The surface this binder covers on nucleoside 2-deoxyribosyltransferase from Variovorax guangxiensis runs along one face of a helix, through a short strand and into a loop. The helix mixes small alanines with charged side chains, and the loop is rich in acidic residues. The binder is a 91-residue minibinder built largely from strands. All structures and binding effects described here are computed predictions, and none has been measured.

Target sequence: MPTRPRVYLAGPDVFRPDAEQHFAMLAAVCERHGLEALSPFDGEVDATSAQAIYDANMAKLRAADGVVANLAPFRGEEPDSGTVFEVGVAAARGVPVVGYGAQKLAPGLAGAVTLAESAEEAIRVMAGVLKQRP

Starting binder sequence: DKKRRTFEFRFEHENPDGTVDEYVLTATADKETNTATATLLNLTTGKYLPILLFVVIFDEDDGYDLYFFYMRTILPSGRTLREKFTRRVPN

Structure prediction before any mutation:
Amino acid sequence: MPTRPRVYLAGPDVFRPDAEQHFAMLAAVCERHGLEALSPFDGEVDATSAQAIYDANMAKLRAADGVVANLAPFRGEEPDSGTVFEVGVAAARGVPVVGYGAQKLAPGLAGAVTLAESAEEAIRVMAGVLKQRP
Amino acid sequence: DKKRRTFEFRFEHENPDGTVDEYVLTATADKETNTATATLLNLTTGKYLPILLFVVIFDEDDGYDLYFFYMRTILPSGRTLREKFTRRVPN
């Protein structure tokens, strides 16, 4: 039983050339706000297939108490489709989602997400939401 | 020296055959340059493992220095291991 709430970090940031360093930075921000970060770069990973990568990410998402998602436009004007899928899974499970990187969202997505102005603000908002849970 | 600090992080990892090895990561962080170096020793075998990526992130919080480390290594099995380590120390 973790003593800190766990937050899954979703986003197209996995495609950055510095992805591991970037997620380490986000994880450090989570730690500062009393949250444990779960990211695609956590743990022992032996993923040699798309299915194994998907399964590992779903396991982390299922373990999370909240989701912080980078919803910035990716390859056009829309957020990354993989990230939107993960937001949909979280919303269906009743897990709170805070997004950043977007000013407005398509109506279906907007209903699932609270928007913040930055990654740190999203993490801070998430920390507040999870501390208020009974 | 408060500008350079050395930390040890012990952890265990279960091998594919079910045996468990104990490791120690020894990290020396330089607050002034925001850099760090580290070694990873398998205490069970006495052998050092390579560190393929090591990241330090320094922060301060009301009288404390916060150190966050991220490490990627390759285990003897050939599997990649990624671990995070945190210390909070008075400044």

The starting design has no reliably predicted position on the target. Every replacement below is in the binder, and each variant is made from, and compared with, the best design so far.

The first variant, R72->I in strand 6, is predicted to be harmful. It trades a long, positive side chain for a branched hydrophobic one, but neither version docks convincingly, so contacts cannot explain the difference. R72 stays.

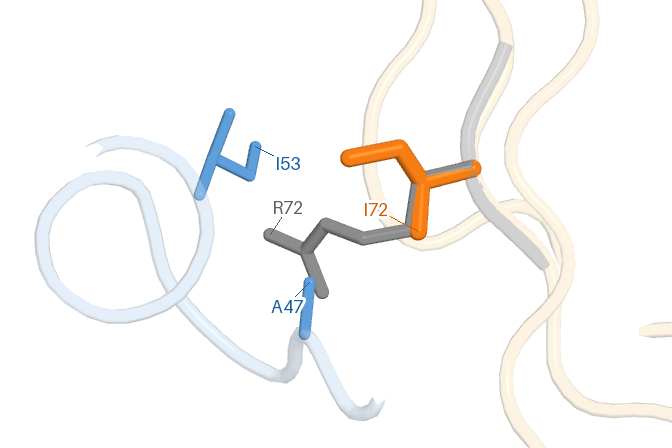
R72->I near target A47 and I53, with the old side chain in gray, the new one in orange and target residues in blue. In every panel, a dashed line is a polar contact in that particular model; the text follows the consensus of the predictions, so the two can differ.

Y23->F, E32->D, K47->E and Y64->D together are predicted to be harmless, though no help. None of the new side chains, in strands 2, 4 and 6 and a loop, keeps a steady contact with the target. They are not carried forward.

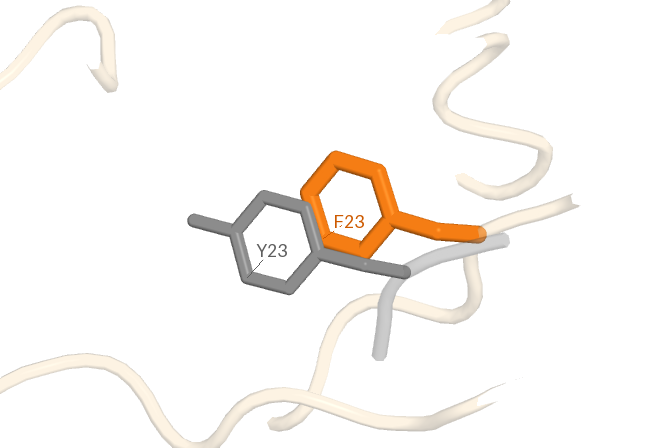
Y23->F, with no target residue near enough to draw.

With L52->E in strand 5, the modelled interaction gets much stronger. The binder now takes up a defined position, yet E52 has no consistent contact with the target. The effect is presumably indirect: an exposed glutamate in place of a leucine may favor a different fold or docking arrangement. This becomes the best design so far.

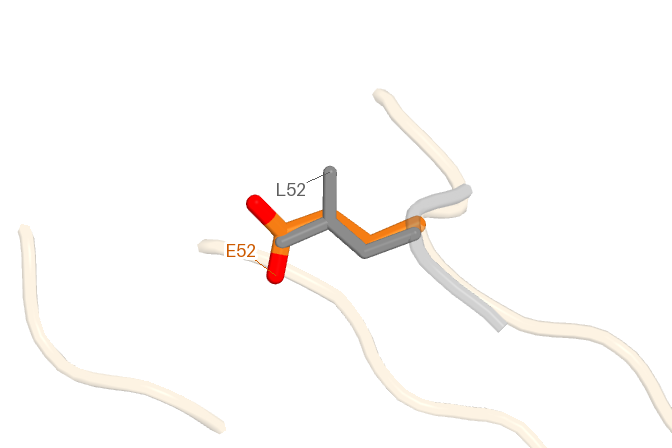
L52->E, with no target residue near enough to draw.

The variant with D59->S, Y70->W and R82->L is expected to be a much weaker binder. Beforehand, binder D59 forms a salt bridge with target R32, Y70 hydrogen-bonds to target E20 and lies against A24, and R82 bonds to the target loop's backbone at P40 and G43. Serine lacks the charge, tryptophan the hydroxyl and leucine any side-chain donor. The docking becomes uncertain, and the blame cannot be divided.

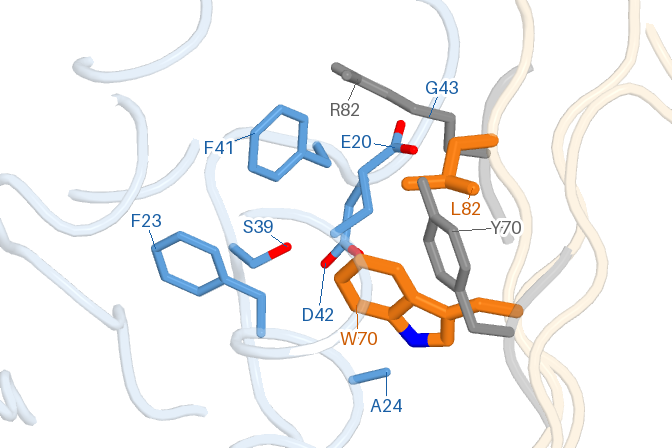
Y70->W and R82->L among target E20, A24, F41, D42 and G43.

Combining R4->E, N34->K and L66->F is expected to enhance affinity. Positions 4 and 34 stay clear of the target. In strand 6, L66 reaches only target R32, whereas F66 spreads across A28, E31 and R32, although binder I57 loses contact with target A24. Broader coverage of the helix may contribute, but the distant charge changes could matter as well. All three are kept.

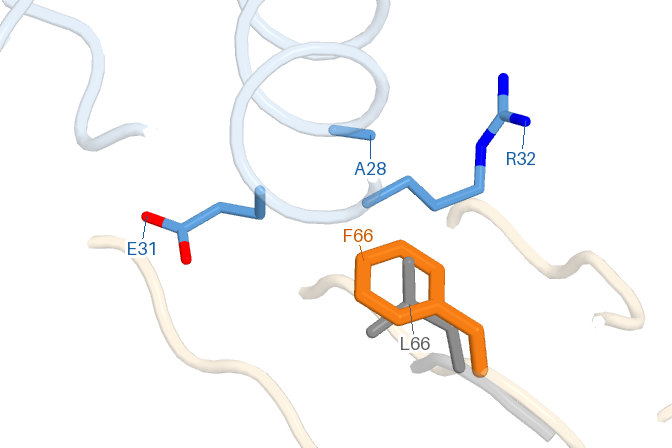
L66->F beside target A28, E31 and R32.

F68->I, R82->W and T86->K are predicted to be very harmful as a set, leaving no dependable docked structure. Binder F68 had covered target A24, A27, A28 and E31, where small alanines leave room for a flat ring that isoleucine probably cannot match. R82 gives up its grip on the target loop, and T86 its fit against target E31. Any of these could matter, and the set is dropped.

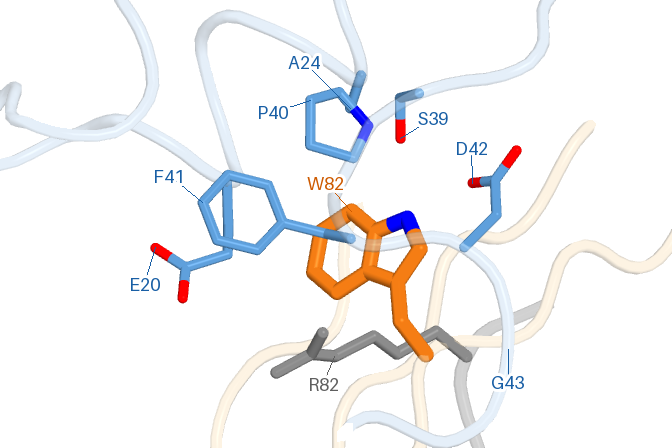
R82->W near target E20 and the loop from S39 to G43.

Making D59->N, R72->Q and R79->V is expected to reduce affinity sharply. Each removes a charge engaged in salt bridging: binder D59 with target R32, R72 with target E20, and R79 with target E44 and D46. The complex is no longer reliably placed, which suggests that these pairings matter collectively and that neutral amides are poor stand-ins.

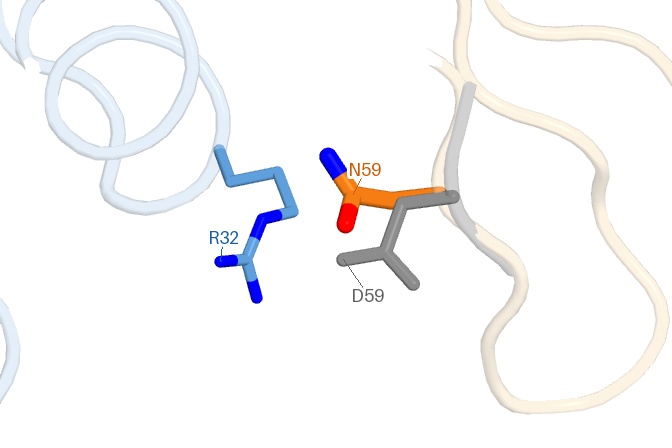
D59->N beside target R32.

Under H13->F, F66->I, R72->Q and T86->V, the modelled interaction gets far weaker and its geometry becomes uncertain. Phenylalanine cannot make the hydrogen bond from binder H13 to target E44, and glutamine cannot ion-pair with target E20. The side chains at 66 and 86, which meet the helix around target E31, also change. R72->Q is shared with the previous variant, but is never tested alone.

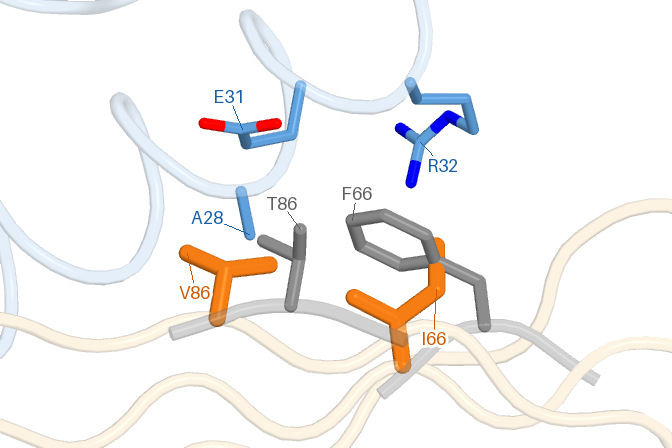
F66->I and T86->V beside target A28, E31 and R32.

P16->L, L41->K, F66->L and R88->F are predicted to be helpful together. Binder L16, in a loop, now grazes target E44, and F88 in strand 7 lightly brushes target E31 and R32, where neither predecessor made steady contact. K41 remains off the interface. The restored L66 meets only target R32, and target A24 regains binder I57 while losing Y70. A ring at 66 is evidently not required, perhaps because F88 now sits near the same patch. This is the new best design so far.

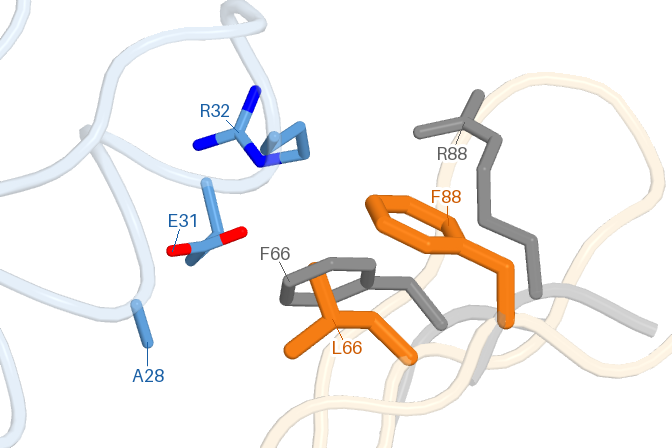
F66->L and R88->F beside target A28, E31 and R32.

R82->K alone is expected to give a much weaker binder. From strand 7, R82 hydrogen-bonds to the backbone of target P40, D42 and G43 and rests against F41, despite the like charge of target K60 nearby. With lysine, the binder has no trustworthy placement. Since the charge is preserved, the likely requirement is arginine's flat guanidinium group, which can donate to several carbonyls at once. That also fits the leucine and tryptophan variants.

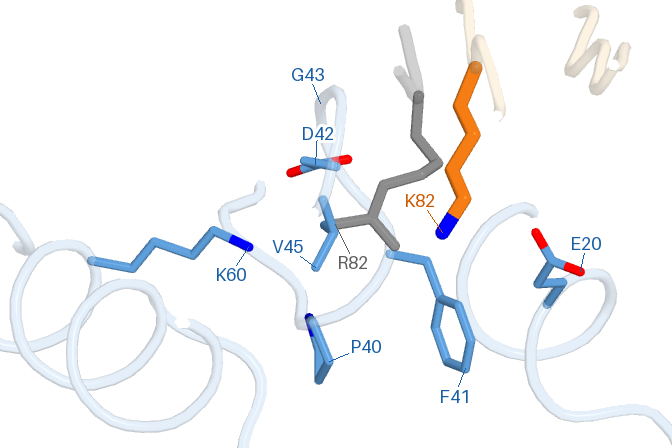
R82->K among target P40, F41, D42, G43 and K60.

The combination of V55->M, R79->Y and F88->H is predicted to be strongly harmful. Binder V55 only skims target Q21 and A24, and F88 is similarly marginal, while R79 lies along target E44 and V45 and forms a salt bridge with E44. Losing that charge is a plausible reason why the docking becomes unreliable, though it is not isolated here.

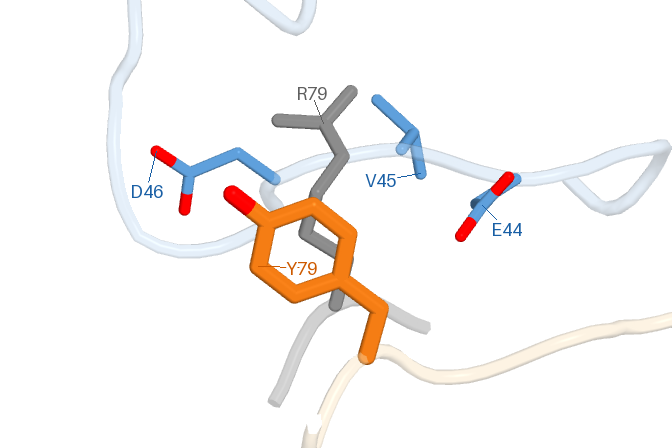
R79->Y beside target E44, V45 and D46.

With L16->Q, the modelled interaction gets weaker. Glutamine loses leucine's light touch on target E44, and target A24 again exchanges binder I57 for Y70. A hydrophobic side chain may help seat this binder loop, but so faint a contact is only a partial explanation. L16 is retained.

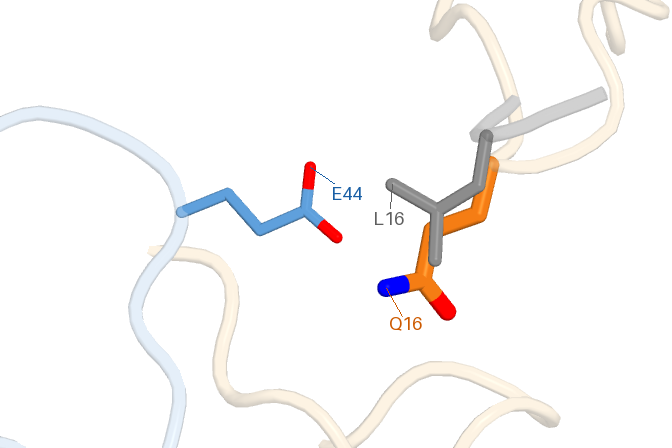
L16->Q near target E44.

R79->K is expected to reduce affinity greatly. Lysine still touches target E44 but loses the salt bridge and the contact with V45. The disturbance spreads: binder R82 lets go of the backbone at target P40 and D42 and pairs with E20 instead, and I57 leaves target A24. Arginine at 79 thus appears to hold strand 7 in place along the loop in a way that charge alone does not.

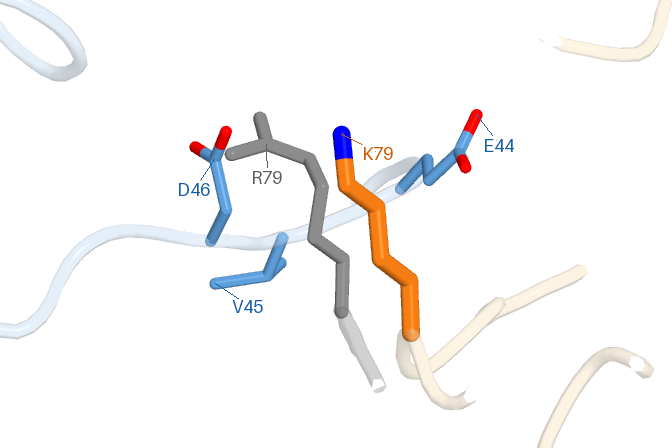
R79->K beside target E44, V45 and D46.

The variant carrying E60->R, L66->E and L75->R is expected to be a far weaker binder. R75 does gain a salt bridge with target E44, but binder H13 loses its hydrogen bond to that residue. E66 touches target R32 without forming a salt bridge, and R60 brings a positive charge to the edge of that same arginine. Strand 5 also shifts, with binder F54 and V56 meeting the helix as L53 and I57 lose contacts. The added ion pair apparently cannot offset these changes.

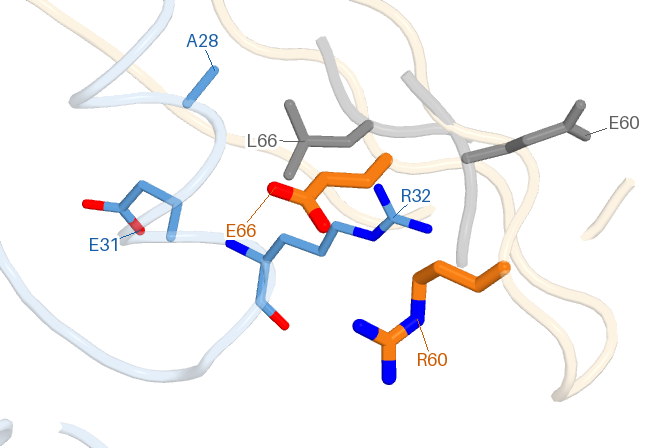
L66->E and E60->R near target A28, E31 and R32.

L81->A in strand 7 is predicted to be very harmful. Leucine lies against target E44, which alanine cannot reach. Binder F68 also loses target A24 and A27, and Y70 loses target F41, while new salt bridges join binder D61 to target R32 and R82 to target E20. The leucine probably supports the alignment of the whole interface, so it stays.

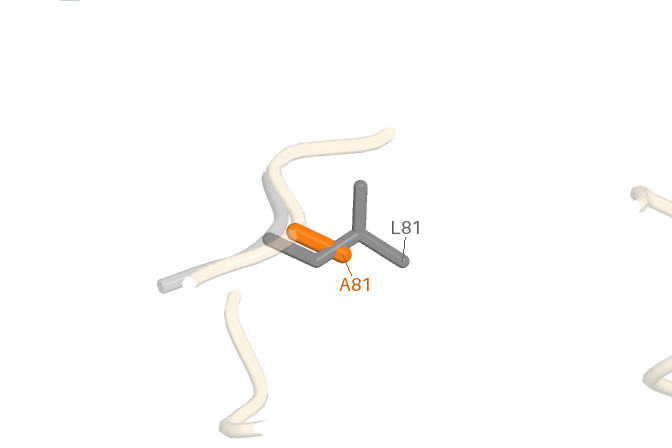
L81->A, with no target residue near enough to draw.

With L66->V, Y70->E and K84->H, the modelled interaction gets much weaker. Binder Y70 had hydrogen-bonded to target E20 and leaned on F41, while K84 bonded to the backbone of target A37 and paired with D42. Glutamate at 70 would likely repel E20, histidine is shorter than lysine and mostly neutral, and valine offers less reach toward target R32. No dependable docking remains, and the individual effects are unresolved.

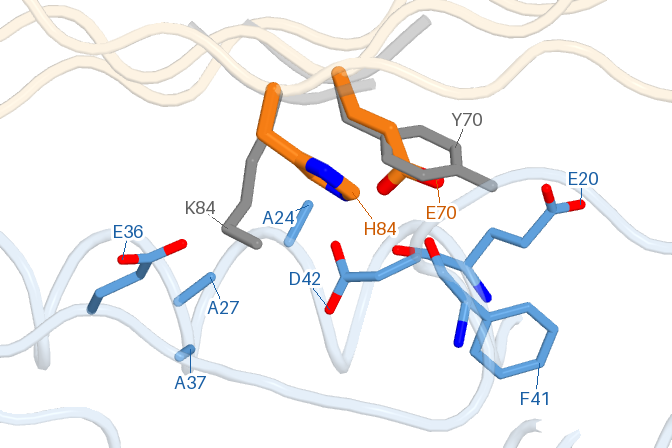
K84->H and Y70->E among target E20, A37, F41 and D42.

The best design overall carries R4->E, P16->L, N34->K, L41->K, L52->E and R88->F, with position 66 back at leucine. It is expected to be a much stronger binder than the start, and its interface is predicted with confidence.

Final binder sequence: DKKERTFEFRFEHENLDGTVDEYVLTATADKETKTATATLKNLTTGKYLPIELFVVIFDEDDGYDLYFFYMRTILPSGRTLREKFTRFVPN

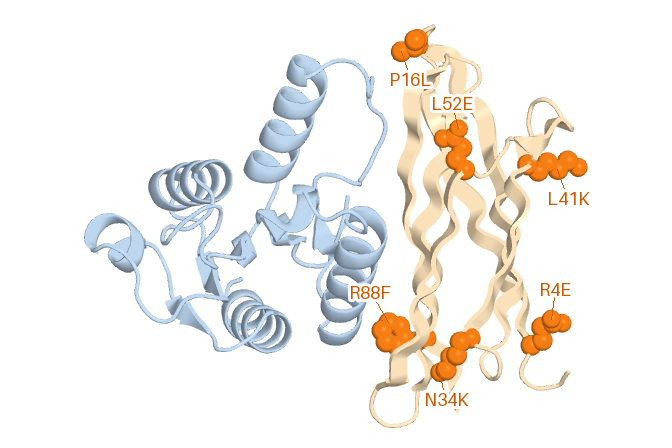
The final complex, with the target in pale blue, the binder in pale orange and side chains that differ from the start as orange spheres.

For this target, the predictions favor a sheet that spans both the helix and the acidic loop. The clearest evidence concerns binder strand 7: arginine at 82 for the loop's backbone, arginine at 79 to pair with target E44, and leucine at 81 to lie against it. Binder T80 and R82 add backbone-to-backbone hydrogen bonds with target V45 and G43, and a leucine at 16 is preferred to glutamine.

The remaining preferences come mostly from grouped replacements or from the final contacts, and are less certain. The alanine-rich face of the helix suits hydrophobic binder residues, notably I57 and F68, with leucine or phenylalanine at 66. Around them, the predictions favor matched polar partners: binder D59 for target R32, Y70 and R72 for target E20, K84 for target D42, and H13 for target E44. Glutamate is favored over leucine at 52, although it makes no steady contact. The things to avoid are lysine in place of the loop-binding arginines, a truncated side chain at 81, neutralizing the existing salt bridges, and adding new ones at the expense of the fit between sheet and target.